User: Which surface of the DUF6314 domain-containing protein from Rhodobacterales does this 72-residue minibinder cover?

Target: MSKARQLGDFEGSWTLSRRIMPRRGAGAVFEGTAIWSRAHGGLRYVEKGLMQIDGQAGMQAERRYFWSGELSVFFEDGRFFHNVPPHGGETEHWCDPDTYKGIYDFTRWPQFEVTWQVTGPKKDYLSKTLYTRA

Starting binder: GTKTFTVEFSSEGNIGLVRIIERNDDTGEEKITDLRLPGFNFRKSTIEIIAPADKTSVEQVLELLAFFMPFP

This is the structural model for those sequences.
Amino acid sequence: MSKARQLGDFEGSWTLSRRIMPRRGAGAVFEGTAIWSRAHGGLRYVEKGLMQIDGQAGMQAERRYFWSGELSVFFEDGRFFHNVPPHGGETEHWCDPDTYKGIYDFTRWPQFEVTWQVTGPKKDYLSKTLYTRA
Amino acid sequence: GTKTFTVEFSSEGNIGLVRIIERNDDTGEEKITDLRLPGFNFRKSTIEIIAPADKTSVEQVLELLAFFMPFP
């Protein structure tokens, strides 16, 4: 049973390591940094790193979200993505026709894991990301 | 050398639009790929991807996007 997380617990720099494991085909890893920094109304999230799809050259990429004080996560354009359960556990996002089922694991805080199971007509993969403080 | 892929997302009605601008960073040469995706409603956004010029194609960028970016 994890202590309830608050938005400020995430502030700062983190190392992330992500493994993407599709049911069929090449997997991928993403290694990089994630930074939650102060912004009006919450924290701006930026991750940057190198995606290495098995058998291919690595590609540098980045993505951004916004995290509110209620632990709601939004895309850059303000659309809702998902809620972060404060004690960890399940969350979800629907992007027709694909389903994203997420799990937050805070039991080893300050290290934490986020898992996404992504399913759809042409998608079937598991994504696991480990965050550790930088 | 490197290539920079600028990926622009937008929509017209219920058709998602993806423009990929591939720039060879050594020569300045650009190539544009446009995709139309029925059933998607993207808000306007832009992503940059930087990769080795001699080993990276637009198809690999699309594969990265499928794994990296959940689309609302």
């Amino acid at each position: 049973m994890s202590k309830a997380r608050q938005l400020g617990d995430f502030e700062g720099s983190w190392t992330l390591s992500r493994r993407i494991m599709p049911r069929r085909g090449a997997g991928a890893v993403f290694e990089g940094t994630a930074i939650w920094s102060r912004a009006h109304g919450g924290l701006r999230y930026v991750e940057k790193g190198l995606m290495q799809i098995d058998g291919q050259a690595g590609m540098q990429a980045e993505r951004r979200y916004f995290w509110s004080g209620e632990l709601s996560v939004f895309f850059e354009d303000g659309r809702f993505f998902h809620n972060v359960p404060p004690h960890g556990g399940e969350t979800e996002h629907w992007c027709d026709p694909d389903t994203y089922k997420g799990i937050y694991d805070f039991t080893r805080w300050p290290q934490f894991e986020v898992t996404w199971q992504v399913t759809g007509p042409k998608k079937d993969y598991l994504s696991k990301t480990l965050y550790t403080r930088a | 050398g490197t290539k920079t892929f600028t990926v622009e997302f937008s929509s017209e009605g219920n058709i998602g639009l993806v423009r990929i601008i591939e720039r060879n960073d050594d020569t300045g040469e650009e190539k544009i790929t446009d995709l139309r995706l029925p059933g998607f409603n993207f808000r306007k956004s832009t992503i940059e991807i930087i990769a080795p010029a001699d080993k990276t194609s637009v198809e690999q960028v699309l594969e990265l996007l499928a794994f990296f970016m959940p689309f609302p």

Model: It covers a face made mostly of β-strands, along with neighboring loops. The binder's fourth strand pairs with the backbone of target Gln60, and its helix lies on a nonpolar patch that includes target Ile20, Phe30, Met51 and Met59. Binder loops reach target Phe75, Asp77 and Arg79. All structures and binding effects here are computed, not measured.

User: What does I50Y do in the first round?

Model: It brings a large predicted loss, so the start remains the running best. Binder Ile50 makes the backbone hydrogen bond to target Gln60, and with tyrosine the binder cannot be placed reliably. Tyrosine has the same backbone groups, so its bulky ring may be the difficulty.

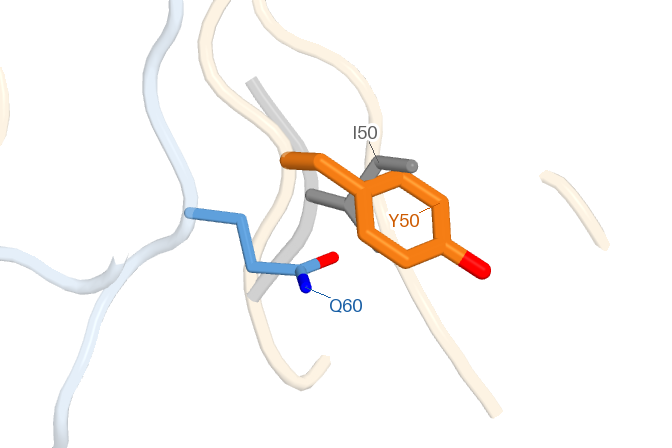
I50Y is shown near target Gln60, with the old side chain gray, the new one orange and target residues blue. Only one of the repeated predictions is pictured each time, with dashes for its possible hydrogen bonds; some don't hold up in repeat predictions, and the text doesn't count them.

User: What about R43P?

Model: Predicted binding is stronger, and R43P enters the running best. In this binder loop, Arg43 forms a salt bridge with target Asp77 but sits near the likewise positive target Arg79. Proline rests against target Phe75 and Arg79, while binder Asn41 and Lys44 gain hydrogen bonds to target Arg79 and Asp77, respectively. Less repulsion and a stiffer loop may both contribute.

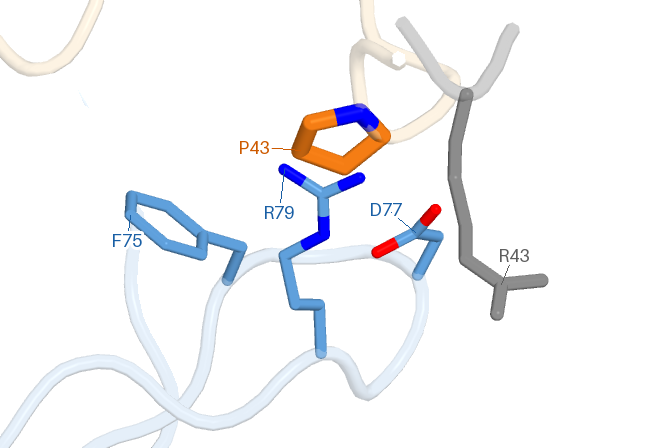
R43P is shown with target Phe75, Asp77 and Arg79.

User: And P43E at the same position?

Model: It is disfavored by the calculation, so Pro43 stays. Glutamate still touches target Phe75 and Arg79, but binder Asn41 loses its backbone hydrogen bond to that arginine. Loop shape seems to matter more than complementary charge.

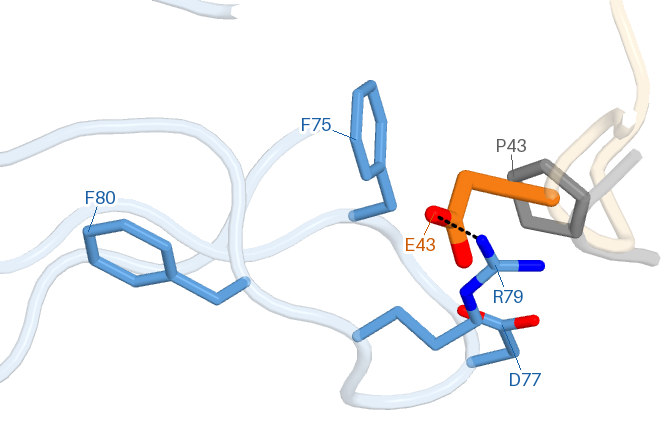
P43E is shown with target Phe75, Asp77, Arg79 and Phe80.

User: How does F67W+F71T fare?

Model: The pair is expected to hurt greatly and is dropped. Binder Phe67, in the helix, lies against target Ile20 and Tyr125, whereas binder Phe71, in the tail, only grazes the target. The variant has no dependable modelled arrangement. Tryptophan may crowd the helix site, but the two effects cannot be separated.

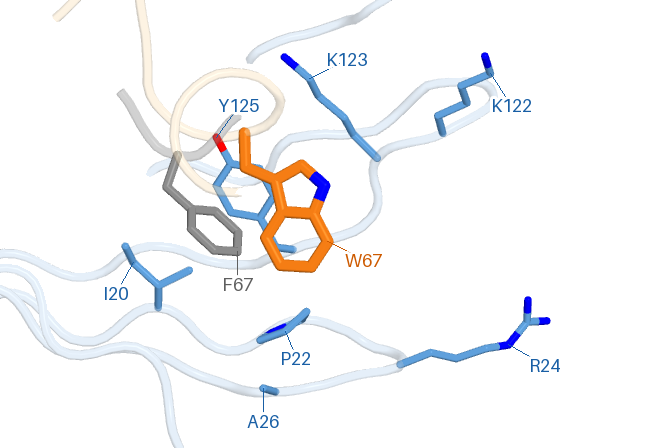
F67W is overlaid on the earlier design's pose, near target Ile20, Pro22 and Tyr125.

User: What happens with Q60R?

Model: Predicted binding is much weaker, leaving the running best unchanged. The binder's Gln60, in the helix, hydrogen-bonds to target Gln56; arginine keeps the contact without the bond. Backbone hydrogen bonds appear elsewhere, but packing against target Ala57, Ala61 and Glu62 is reduced, suggesting that the long side chain shifts the binder.

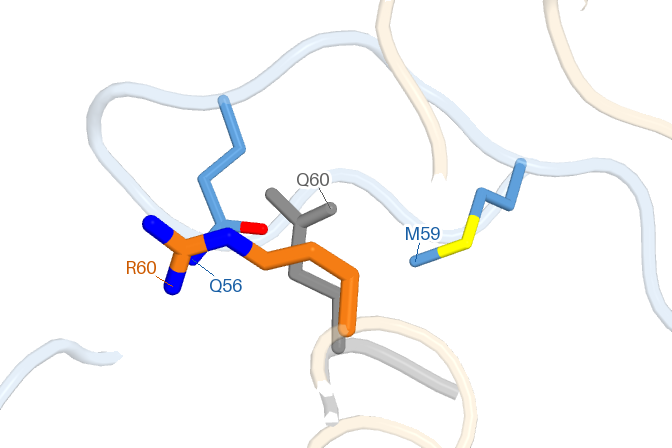
Binder Q60R is shown with target Gln56 and Met59.

User: What does L64I do?

Model: It is predicted to destabilize the complex severely and is not kept. Leu64, on the binder helix, touches target Met51, Met59 and Ala61, and isoleucine trades that alanine for target Ile53. Binder Lys55 and Phe68 also lose contacts. Branching nearer the backbone probably changes how the helix sits, even at equal size.

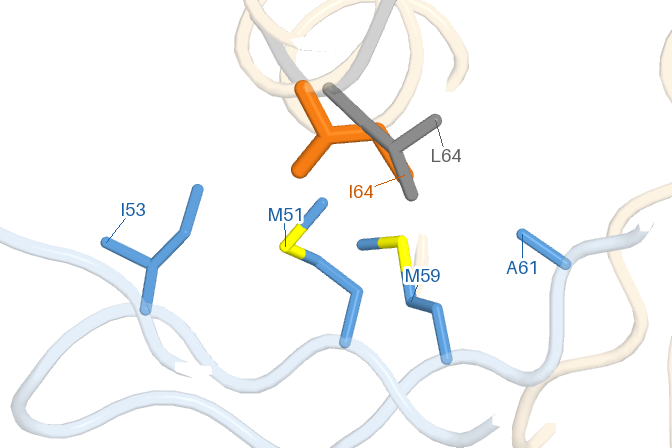
L64I is shown among target Met51, Ile53, Met59 and Ala61.

User: How does P43D compare with the running best?

Model: The calculation strongly disfavors it, and proline remains. Aspartate retains contact with target Phe75 and Arg79 and adds a salt bridge to the latter, but binder Asn41 loses its hydrogen bonds to that arginine. The charge pair apparently cannot make up for a rearranged loop.

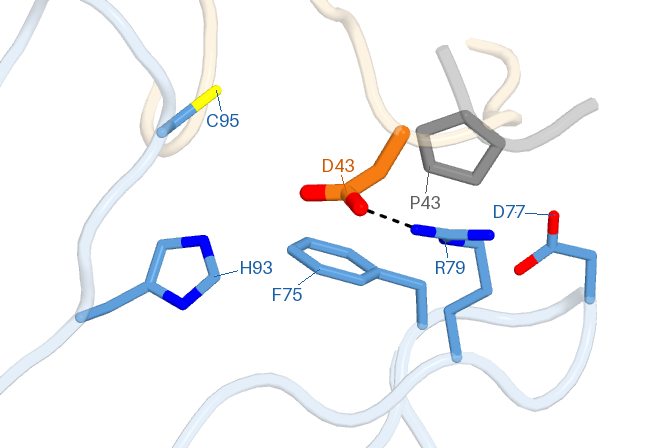
P43D is shown with target residues including Phe75, Asp77 and Arg79.

User: What about P72Y?

Model: This is a large predicted gain, and it joins R43P in the running best. Either residue at the binder's C-terminus only brushes target Lys123, so direct contact does not explain it. Elsewhere, binder Ser45 and Ala66 gain hydrogen bonds to target Glu76 and Lys123, respectively, and binder Phe67 reaches target Ala28. The effect may be indirect.

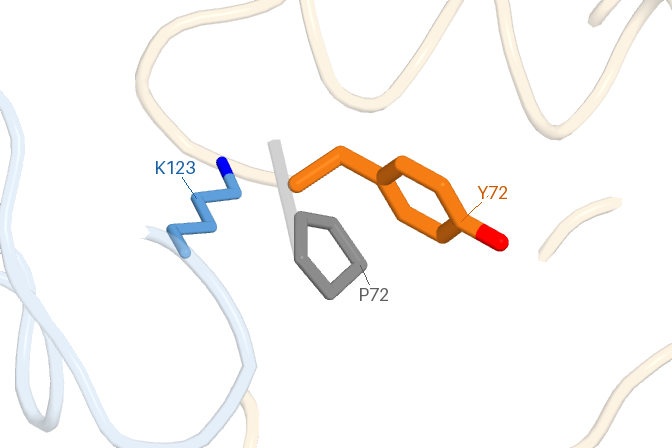
P72Y is shown beside target Lys123.

User: And N41Q?

Model: Predicted binding is about the same, so Asn41 stays. This binder loop residue hydrogen-bonds to target Arg79 through both backbone and side chain. Glutamine keeps only the backbone bond, suggesting that the other adds little.

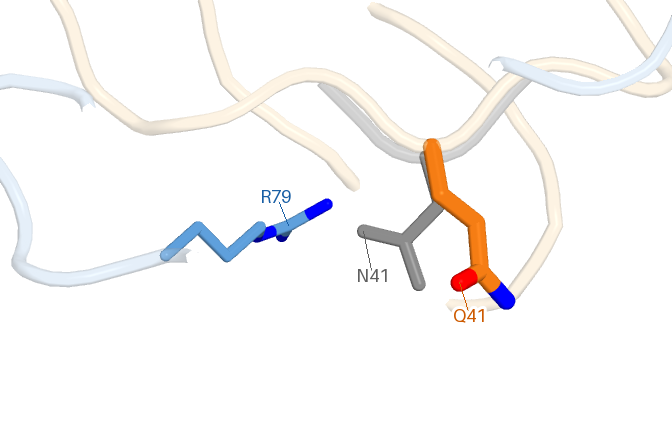
N41Q is shown beside target Arg79.

User: What comes of P43W+T46N?

Model: Together they give a predicted loss, and neither is carried forward. Tryptophan adds target Asp77 and Cys95 to proline's contacts. On the binder strand, Asn46 makes a backbone hydrogen bond to target Arg64, which threonine scarcely reaches. However, binder Asn41 and Phe42 lose bonds to target Arg79, as does binder Ser45 to target Glu76. The loop may be distorted, though neither replacement can be blamed alone.

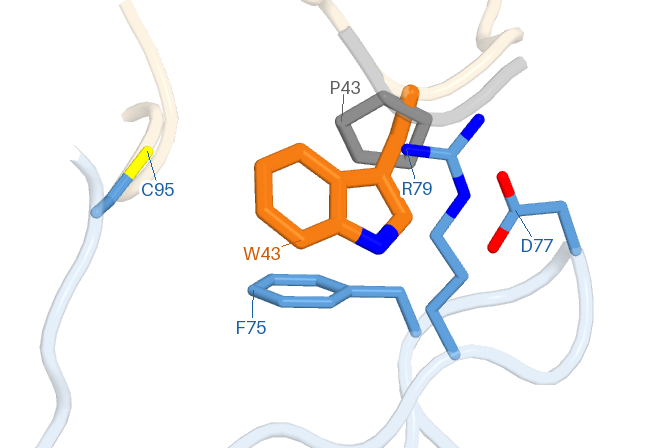
P43W is shown with target Phe75, Asp77, Arg79 and Cys95.

User: How does K44L do?

Model: The calculation is indifferent, and Lys44 is retained. Both residues bond from the binder loop to target Asp77 through the backbone. Leucine also leans on that aspartate, to no evident benefit.

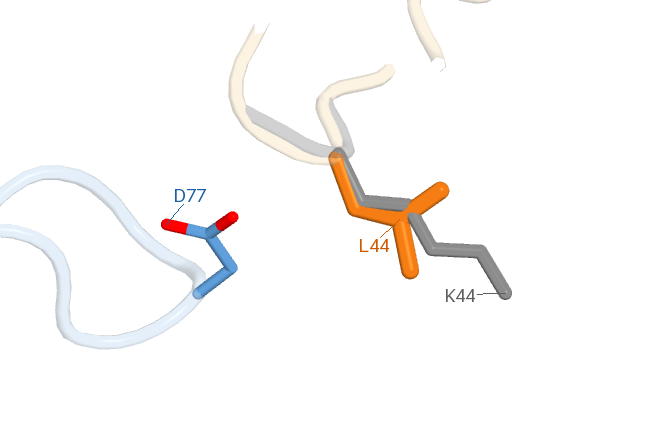
K44L is shown beside target Asp77.

User: What about the round with I49R+K55A?

Model: Predicted binding is far weaker, so the pair is set aside. Binder Ile49, on the pairing strand, covers target Met59, and binder Lys55, in the following loop, touches target Ala57. No trustworthy placement emerges for the variant. A charge against methionine could be costly, but so could shortening the lysine.

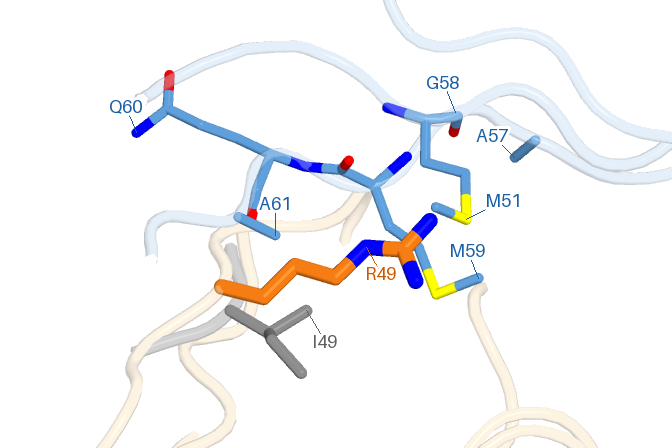
I49R is overlaid on the earlier design's pose, near target Met51, Met59 and Ala61.

User: What does F40R+Q60N do?

Model: The pair is expected to help, and both enter the running best. In the binder loop, Phe40 has no steady target contact, whereas Arg40 meets target Pro97. Binder Asn60 keeps the hydrogen bond to target Gln56 and moves its packing from there to target Met59. Either replacement, or both, could be responsible.

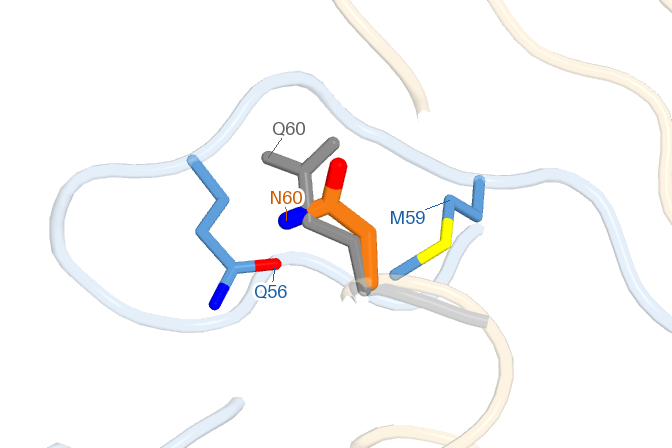
Binder Q60N is shown with target Gln56 and Met59.

User: And F71W?

Model: It is essentially neutral in the calculation, so Phe71 stays. In the running best this binder tail residue lies against target Phe75, and tryptophan does likewise. Binder Asn60 picks up packing with target Gln56, but the larger ring seems merely tolerated.

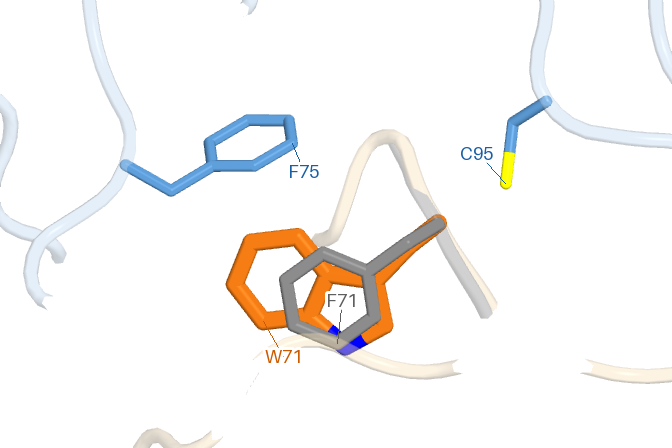
F71W is shown with target Phe75 and Cys95.

User: How does E48V+N60D fare?

Model: Predicted binding hardly moves, and neither is adopted. Binder strand position 48 only skims target Gln60, Ala61 and Glu62 with either side chain. Binder Asp60 still touches target Met59 but loses the hydrogen bond to target Gln56. That bond may be dispensable, unless valine offsets its loss.

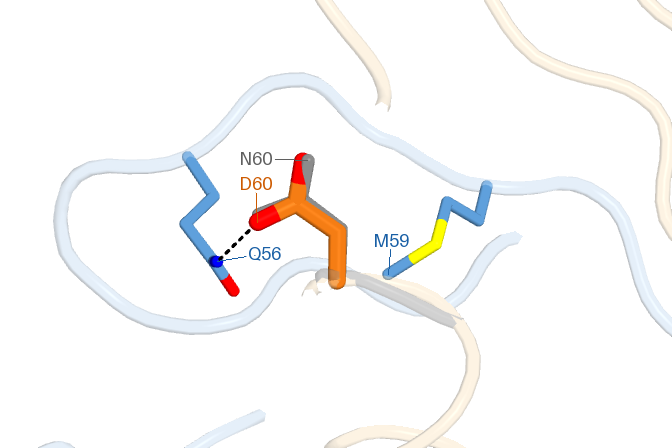
Binder N60D is shown with target Gln56 and Met59.

User: What happens with I50S?

Model: No real change is predicted, and the binder keeps Ile50. Serine preserves the backbone pairing with target Gln60. Taken with I50Y, this suggests a position that works through its backbone yet does not accept every side chain.

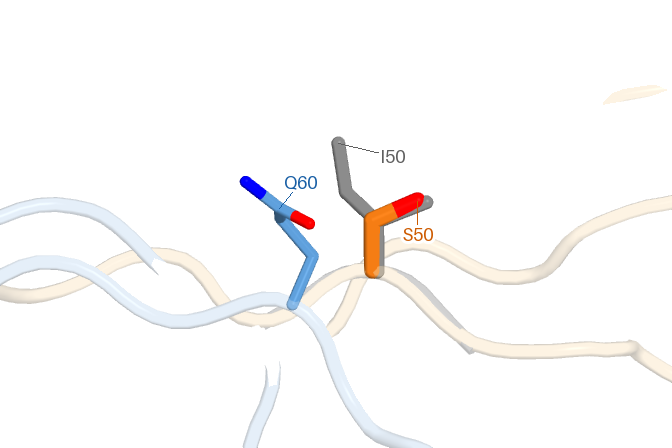
I50S is shown beside target Gln60.

User: Which design ranks best overall?

Model: The one carrying F40R+R43P+Q60N+P72Y, whose predicted binding is much stronger than the start's and whose interface is modelled with confidence.

Its sequence: GTKTFTVEFSSEGNIGLVRIIERNDDTGEEKITDLRLPGRNFPKSTIEIIAPADKTSVENVLELLAFFMPFY

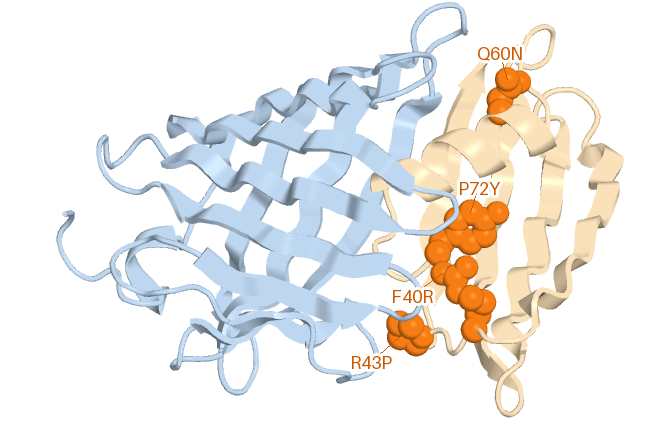
The whole final complex is shown with the target pale blue, the binder pale orange and side chains that differ from the start as orange spheres.

User: What does this target want from a binder?

Model: The predictions favor nonpolar side chains over the target's methionine-rich patch and its surroundings: binder Ile49, Leu64, Phe67 and Phe68. Only Leu64 is varied alone, and there even isoleucine is strongly disfavored. Alongside, they favor a strand paired with target Gln60, with isoleucine or serine at binder position 50 and no tyrosine.

Near target Phe75 and Arg79, they favor proline at binder position 43 over arginine, glutamate or aspartate, probably because it supports the loop's hydrogen bonds. They also favor tyrosine over proline at binder position 72, and Arg40 together with a compact polar residue at binder position 60, where arginine is best avoided. Binder positions 41, 44 and 71 tolerate the replacements tried. Throughout, the predictions favor preserving the fit of the helix and loop over adding a contact at their expense.